# Mutating a helical minibinder against the RNA helicase fal1

The target was the helicase ATP-binding domain of fal1, an ATP-dependent RNA helicase from Aspergillus oryzae.

Target sequence: IVQICKGRDTIAQAQSGTGKTATFSISILQVIDTVVRESQALVLSPTRELATQIQSVIMALGDYMNVQCHACIGGTNIGEDIRKLDYGQHVVSGTPGRVADMIRRRHLRTRHIKMLVLDEADELLNRGFREQIYDVYRYLPPATQVVVVSATLPYDVLDMTTKFMTDPVRV

Starting sequence of the 64-residue binder: DETYLDLLAELIPAAIEQGVLDTPENLKAYIKEFVKLVKAAKKNGEITLEDIRERMIEFAKKLQ

A model of the two together, with the target as the first chain:
Amino acid sequence: IVQICKGRDTIAQAQSGTGKTATFSISILQVIDTVVRESQALVLSPTRELATQIQSVIMALGDYMNVQCHACIGGTNIGEDIRKLDYGQHVVSGTPGRVADMIRRRHLRTRHIKMLVLDEADELLNRGFREQIYDVYRYLPPATQVVVVSATLPYDVLDMTTKFMTDPVRV
Amino acid sequence: DETYLDLLAELIPAAIEQGVLDTPENLKAYIKEFVKLVKAAKKNGEITLEDIRERMIEFAKKLQ
Repeated sequence: IVQICKGRDTIAQAQSGTGKTATFSISILQVIDTVVRESQALVLSPTRELATQIQSVIMALGDYMNVQCHACIGGTNIGEDIRKLDYGQHVVSGTPGRVADMIRRRHLRTRHIKMLVLDEADELLNRGFREQIYDVYRYLPPATQVVVVSATLPYDVLDMTTKFMTDPVRV
Repeated sequence: DETYLDLLAELIPAAIEQGVLDTPENLKAYIKEFVKLVKAAKKNGEITLEDIRERMIEFAKKLQ
């Protein structure tokens, strides 16, 4: 069973699956304040398809809560990303390159980010997103809870956790 | 809002262990049913958290 400890940096070793998406999506919804229409949780995924799936799950779960979640992915019209982010979103799900770009352009404001989720972290690094992930992390508040979900924990994933996390819970 | 999320957080681990949430179709159905019940409970004060819990446990069995 994969559970994300409230307030604790968490390393979850588990195969990719829809159950893990539901689990961290609930944790995200538990920390957001819907009155504040600025990004409070950020999910990074290795593919556009996974980022979109995560956005769909969060929107479905948050339907009764009036939650705004935007899928910030590459290969699409950047103008739509800008419009949605300027409007204000509670959660952003995306791929590292487009997310980093929106942060640098100051359309994704990071001052209220409470949680960063790296989904499929081993695949994120295999696809060469290490530098973009580090770029995103540098803009986040120091108190941001970091959650790493990965099927495997090779050295490069573990090295990343030592740089991003404090005393993480492993599940 | 917070109460319903707490209930869902209690329900999800068992659903995962039962394999109910292993497909996108089942996850979508499970989420839709939960949200439907929450919306009904917000309209009808007689629907309790325990009612929702019992219905979701039974719904998960149907998805197996």

The site was largely helical. Target residues I26, L29, A60, L61, Y64 and M65 offered a mostly hydrophobic surface, accompanied by polar T18 and Q30 and acidic D63. The binder's first helix set Y4 against target Y64, L5 against target L29, Q30 and M65, and both L8 and I12 against target I26. Its second helix ran from target T18 past A60 and L61 to D63 and Y64.

All structures and outcomes described here were predicted by computation, and none was tested experimentally. Each variant was built on, and compared with, the best design so far, called the template. Mutations always refer to the binder, as do residues not marked as the target's.

## 1. L27I, F34Q, V38D and K39M

All four mutations lay in the second helix. L27 had touched target T18, F34 had grazed target Y64, V38 had rested against that same tyrosine, and K39 had formed a salt bridge with target D63.

Against the target, this variant was predicted to perform far worse than the template, and it was dropped. It could not be placed reliably on the target. Replacing hydrophobic side chains with polar ones while removing a salt bridge was plausibly costly, but no single mutation could be blamed.

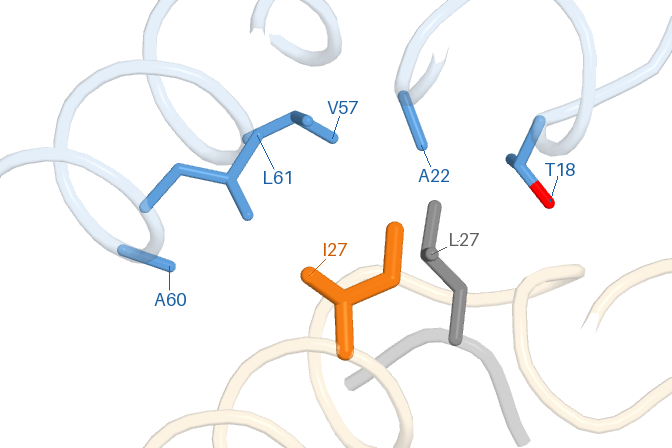
L27I (old side chain gray, new one orange) with target T18, A22, V57, A60 and L61 in blue. In every panel, a dashed line is a polar contact in that particular model; the description keeps to bonds found in a majority of the models.

## 2. L8I

L8, in the first helix, had leaned against target I26. With L8I adopted, the target was expected to be held more tightly, and the variant became the template.

I8 met the same target residue. Isoleucine keeps leucine's size and hydrophobicity but branches closer to the backbone, so it may have fitted more snugly, although the contacts alone did not explain the gain.

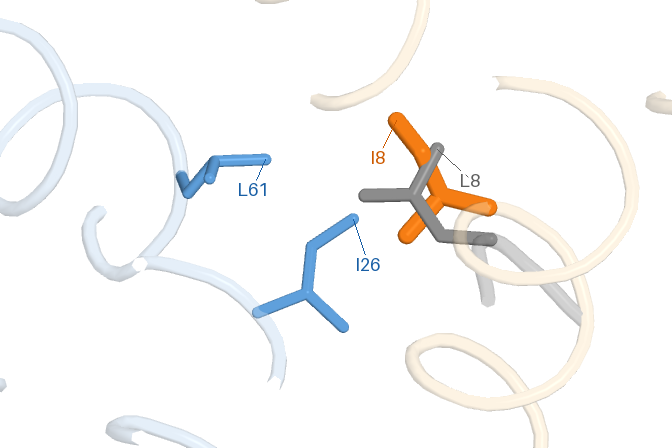
L8I with target I26 and L61.

## 3. Y4R, I16L, P24V and V35A

In the first helix, Y4 had contacted target Y64 and I16 target G19. In the second, P24 had contacted target T18 and V35 target D63. The prediction was that these mutations together greatly weakened binding, so the template stood.

R4 and L16 kept their partners, V24 shifted to target Q53, and A35 made no lasting contact. Both I8 and I12 left target I26, which A9 now reached. Disturbed hydrophobic packing was a likely cause, though its source was not isolated.

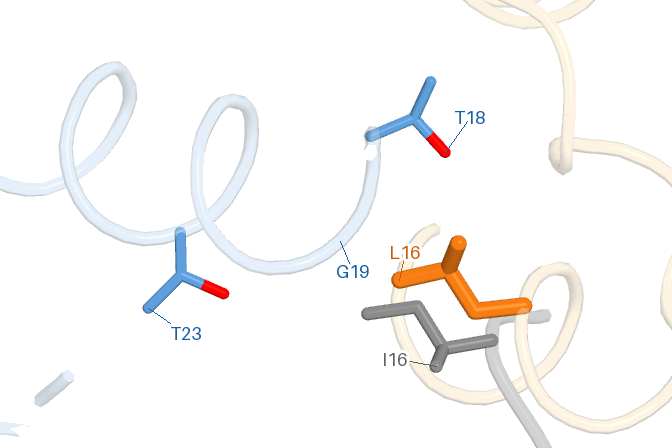
I16L with target T18, G19 and T23.

## 4. K39R

K39, in the second helix, had paired its positive charge with target D63. When K39R was introduced, the computed verdict for binding was essentially no change, and lysine stayed.

R39 preserved the salt bridge, hydrogen-bonded to the backbone of target D63 and lay against target Y64. Either basic residue apparently supplied what this position needed, and the extra contacts brought no clear benefit.

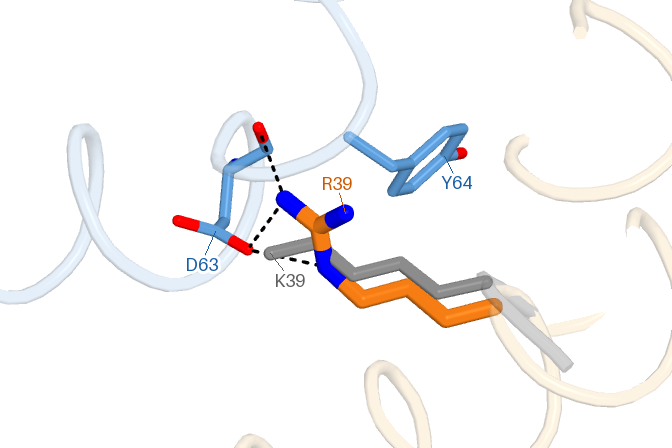
K39R with target D63 and Y64.

## 5. L5Y, L21Y, L27I and F34H

L5 had nestled among target L29, Q30 and M65, and the backbone of L21, in the loop between the helices, had hydrogen-bonded to target T18. L27 had also touched target T18, while F34 had skimmed target Y64.

The variant led to a large loss of predicted affinity and was discarded. No dependable binding arrangement emerged. The bulky tyrosines may have crowded the interface, or histidine may have served poorly in place of hydrophobic F34, but these effects could not be separated.

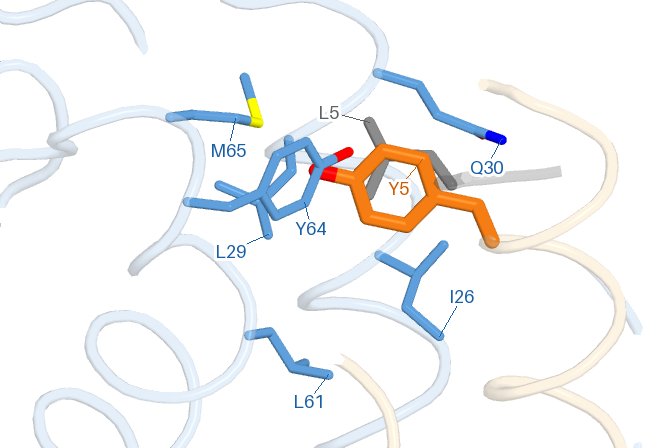
L5Y with target I26, L29, Q30, L61, Y64 and M65.

## 6. P24F

P24, at the start of the second helix, had sat against target T18. The P24F mutant was predicted to bind more avidly than the template and replaced it.

F24 reached target T18, T21, Q53 and V57. Elsewhere, I8 gained target L61 and L27 gained target A22, while I12 lost target I26. The large aromatic ring probably covered surface that compact proline could not reach.

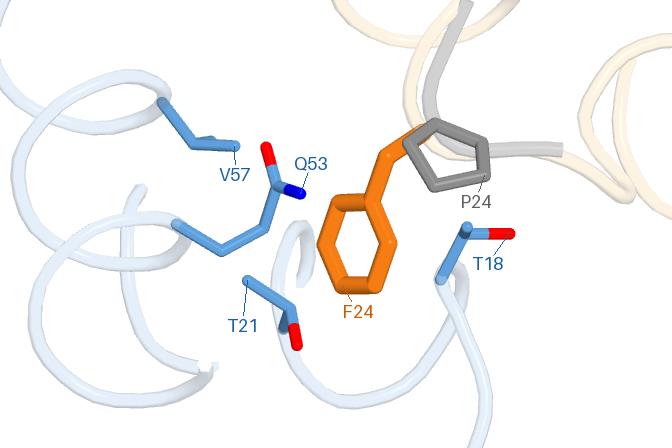
P24F with target T18, T21, Q53 and V57.

## 7. T23Y

The binder's T23, in the connecting loop, had only brushed target T18. In the prediction, the T23Y variant performed worse than the template and was set aside.

Y23 remained at the fringe of target T18, while F24 lost target T21 and L27 lost target V57. The larger side chain seemed to unsettle its neighbours without adding useful contact of its own.

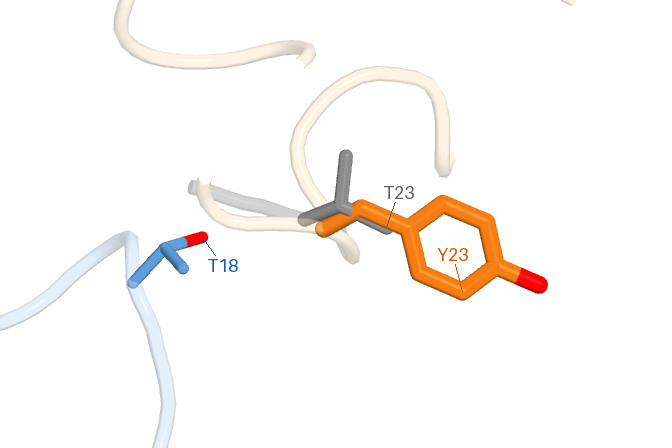
T23Y with target T18.

## 8. D22T

The adjacent loop residue, D22, had likewise made only glancing contact with target T18. With D22T, the target was expected to be held about equally tightly, so aspartate remained.

T22 was just as marginal a contact, suggesting that the negative charge here mattered little to the interface.

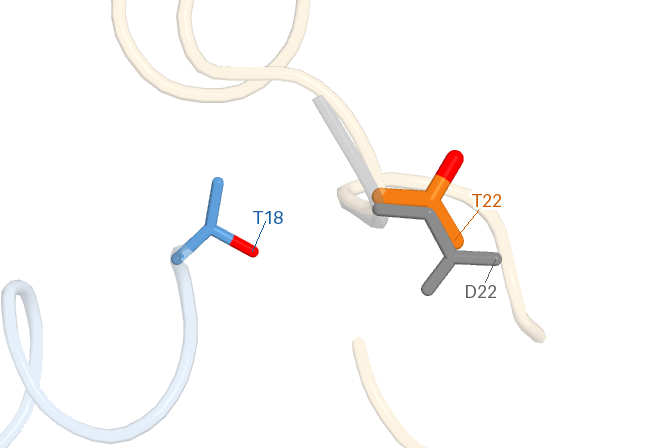
D22T with target T18.

## 9. L5E

L5, early in the first helix, had fitted against target L29, Q30 and M65. The modelling suggested that L5E severely weakened binding, and it was rejected.

E5 retained only target M65. Both I8 and V35 lost target L61, and the backbone of D1 lost its hydrogen bond to target Y64. A carboxylate is costly to remove from water, which probably made it a poor match for this largely nonpolar patch.

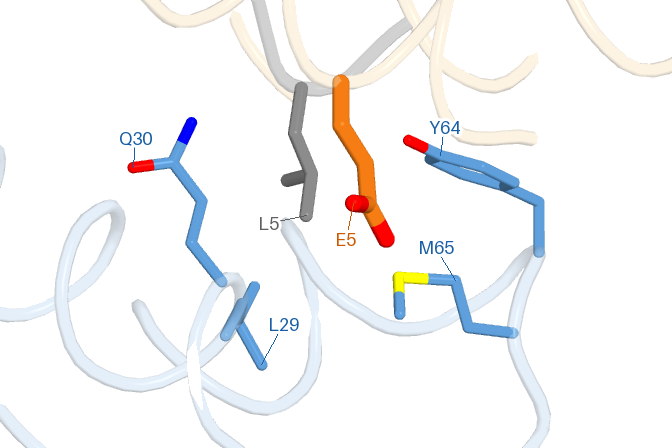
L5E with target L29, Q30, Y64 and M65.

## 10. F24N

F24 had spread across target T18, T21, Q53 and V57. With F24N introduced, the predicted verdict for binding was impairment, and phenylalanine was kept.

N24 hydrogen-bonded to target Q53 but gave up the ring's packing. The contacts of I8 with target L61 and L27 with target A22, which had arrived with F24, also disappeared. A small polar side chain apparently could not replace broad nonpolar coverage.

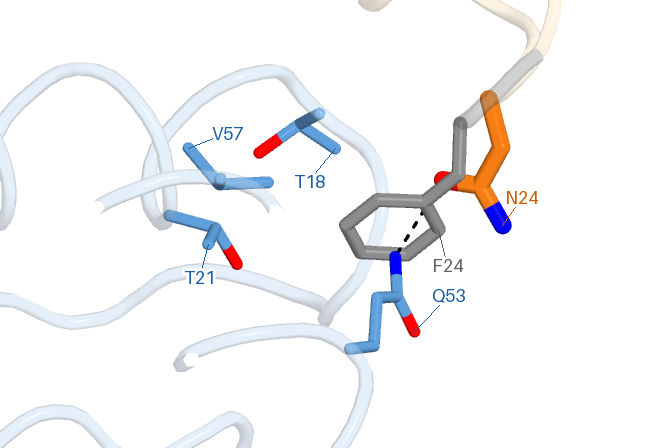
F24N with target T18, T21, Q53 and V57.

## 11. K32Y

K32, midway along the second helix, had scarcely reached target A60. K32Y gave approximate parity in predicted affinity and was not carried forward.

Y32 settled against target A60. Alanine offers a ring little surface, which may explain why the closer contact made no clear difference.

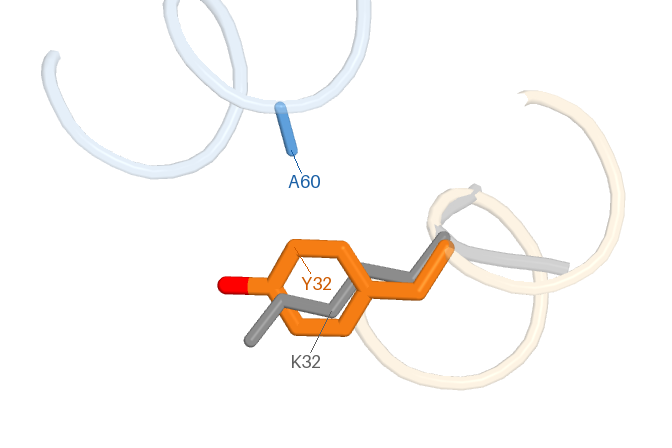
K32Y with target A60.

## 12. I31L

I31, in the second helix, had lain against target A60 and L61. The I31L mutant was expected to bind the target more avidly, and it became the template.

L31 itself kept only target L61. However, I12 regained target I26, and K28 now touched and hydrogen-bonded to target S56. The benefit was probably indirect, with leucine's different branching letting both helices seat better.

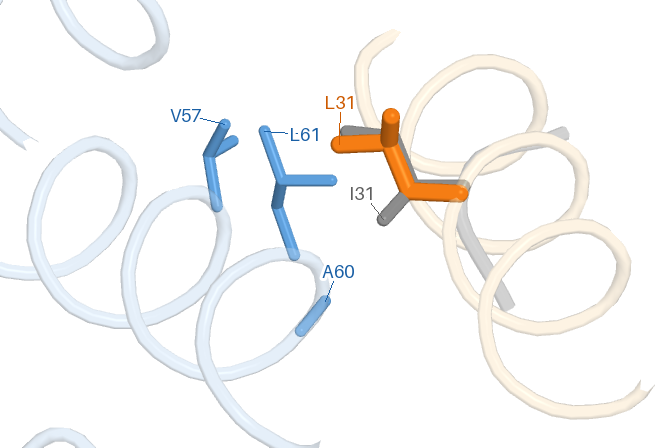
I31L with target V57, A60 and L61.

## 13. E2H, I12V, K28M and K32R

E2, near the amino terminus, had lacked a stable partner, and I12 had touched target A22 and I26. In the second helix, K28 had hydrogen-bonded to target Q53 and S56, and K32 had rested on target A60. Against the target, this variant was computed to perform better than the template, and all four mutations were carried forward.

H2 lay against target Q30 and hydrogen-bonded to its backbone, V12 kept target I26, and M28 contacted target S56 and V57. R32 had no persistent partner. E17 gained target I1, while D1 released target Y64 and M65. The new histidine contact and methionine's nonpolar packing were plausible contributors, but neither was tested alone.

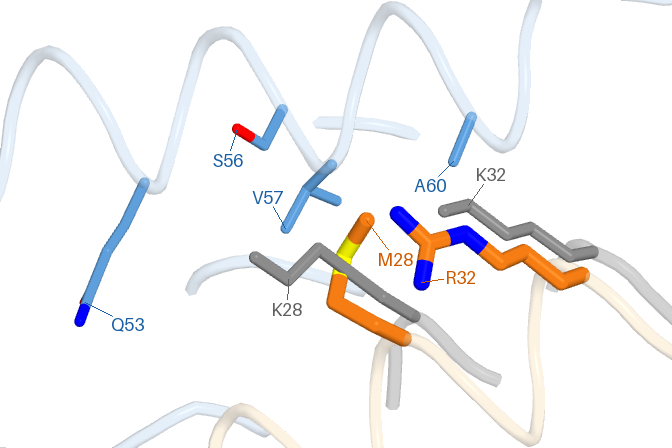
K28M and K32R with target Q53, S56, V57 and A60.

## 14. L21R

L21 had tied the connecting loop to target T18 through a backbone hydrogen bond. With L21R, the target was predicted to be held more weakly, so leucine stayed.

R21 found no steady partner. D22 engaged target G17 and T18, and A9 met target I26, but V12, I16 and E17 lost target I26, G19 and I1, respectively. A long, charged side chain appeared to shift the loop and first helix, even though the original hydrogen bond had used only the backbone.

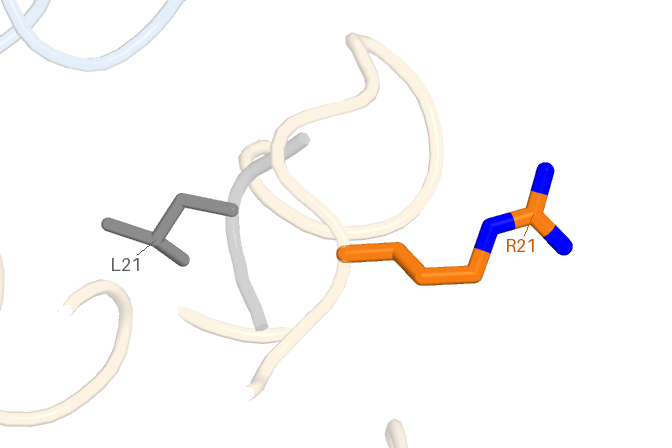
L21R, with the old binder laid onto the new pose and no target residue near enough to draw.

## 15. E17D

E17, late in the first helix, had touched target I1. The expectation from the modelling was that E17D left binding about unchanged, and the template was retained.

D17 still reached target I1. The shorter side chain carried the same charge, and its exact length seemed unimportant here.

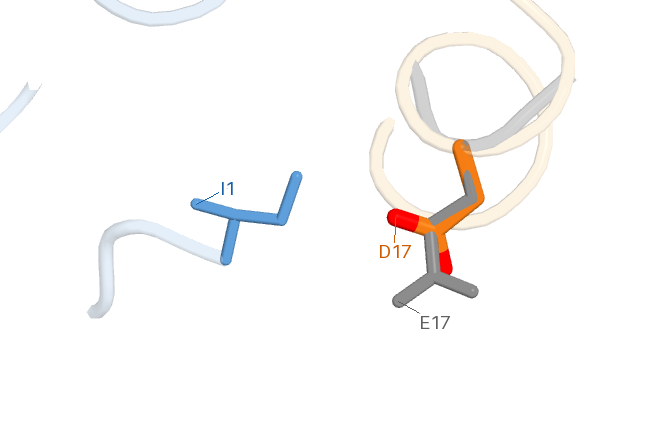
E17D with target I1.

## 16. I16L, L21Q, T23S and K39D

I16 had contacted target I1 and G19. In the loop, the L21 backbone had bonded to target T18, which binder T23 had grazed. K39 had paired with target D63 and touched target Y64. With these mutations introduced, the computed verdict for binding was impairment, and none was kept.

L16 retained only target G19, Q21 kept the backbone bond and added a hydrogen bond to target G19, and S23 stayed peripheral. Among other shifts, I8 lost target I26. D39 placed a negative charge near target D63, making repulsion a reasonable suspect, although that mutation was not isolated.

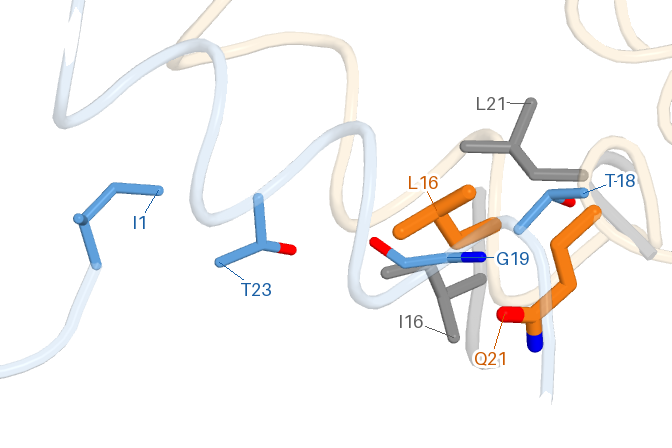
L21Q and I16L with target I1, T18, G19 and T23.

## 17. L27I

L27, in the second helix, had spanned target T18, A22 and V57. L27I yielded near parity in predicted affinity, and leucine remained.

I27 kept only target V57, but F24 gained target S56 and V57, and L21 formed a backbone hydrogen bond with target G19, perhaps compensating. This tolerance hinted that L27I had not driven the losses in variants 1 and 5, although their templates differed.

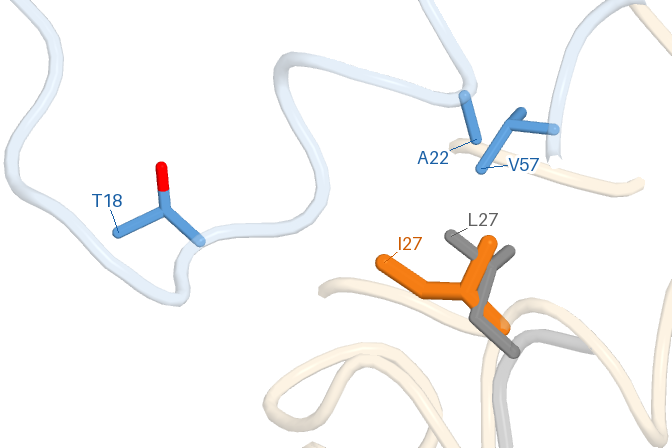
L27I with target T18, A22 and V57.

## 18. L5M

L5 had continued to occupy the patch formed by target L29, Q30 and M65. The L5M mutant was predicted to bind much as the template did and was not adopted.

M5 touched target I26, L29, Q30, L61 and Y64, and its backbone hydrogen-bonded to target Y64. D6 gained a hydrogen bond to target Q30, while L27 lost target V57. Unlike glutamate, flexible methionine preserved the hydrophobic character that this position seemed to require.

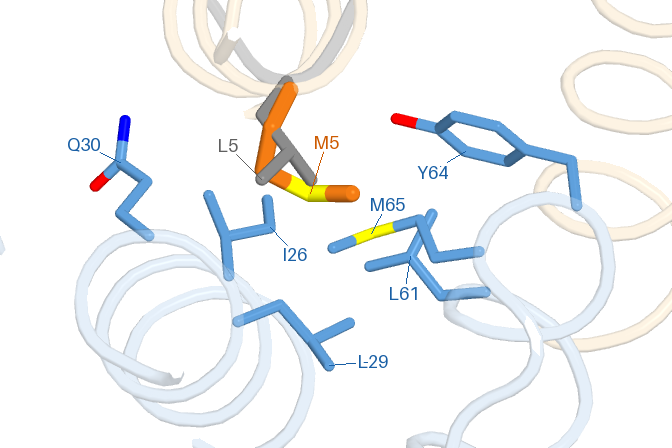
L5M with target I26, L29, Q30, L61, Y64 and M65.

## 19. L21M

Loop residue L21 had engaged target T18 through its backbone. Against the target, the L21M variant was modelled as performing on par with the template, which was kept.

M21 preserved that hydrogen bond and touched target G19 and A22. F24 gained target T18, while L27 lost target V57. An uncharged side chain of similar size apparently suited the loop better than arginine had.

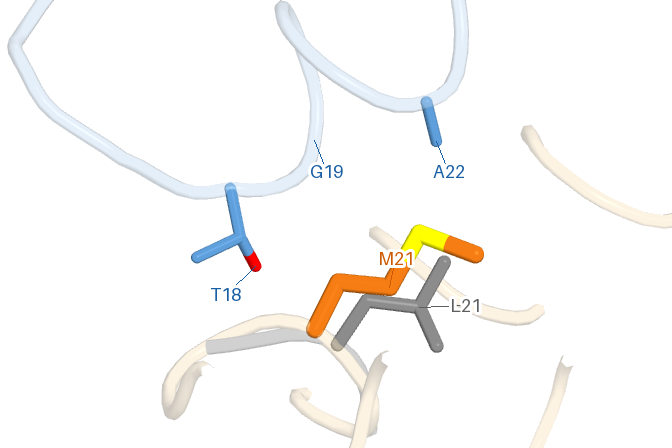
L21M with target T18, G19 and A22.

## The resulting design and what the target favors

The best design was variant 13, which carried E2H, L8I, I12V, P24F, K28M, I31L and K32R. It was predicted to bind far better than the starting design, and its interface was modelled with confidence.

Final sequence: DHTYLDLIAELVPAAIEQGVLDTFENLMAYLREFVKLVKAAKKNGEITLEDIRERMIEFAKKLQ

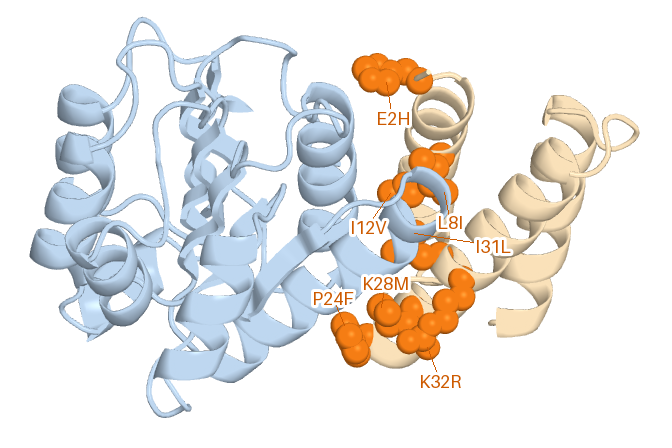
The final complex, with the target pale blue, the binder pale orange and side chains that differ from the start as orange spheres.

The predictions favored a hydrophobic face shared between two helices. On the first, L5, I8 and V12 together covered target I26, L29, Q30, L61 and M65. Position 5 accepted leucine or methionine, and position 8 preferred isoleucine to leucine. On the second, L27 and M28 met target V57, while L31, F34 and V35 gathered around target L61. Position 31 preferred leucine to isoleucine, whereas position 27 took either, so the best branching depended on the location. Y4, V35, V38, K39 and K42 surrounded target Y64.

Around this face, the predictions favored phenylalanine over proline or asparagine at position 24, although its ring touched only target Q53 in the final complex. They also favored leucine or methionine at position 21, with the backbone bonded to target T18, and lysine or arginine at position 39, opposite target D63. The substitutions tried singly at positions 17, 22 and 32 made little difference.

The changes to avoid were glutamate at position 5, arginine at 21, tyrosine at 23 and asparagine at 24. Less certainly, because they appeared only in combinations, polar residues at 34 and 38 and an acid at 39 were also disfavored. Extra contacts alone often left predicted affinity unchanged, and the gains that could be traced to a single mutation all came from changing the size or shape of a nonpolar side chain.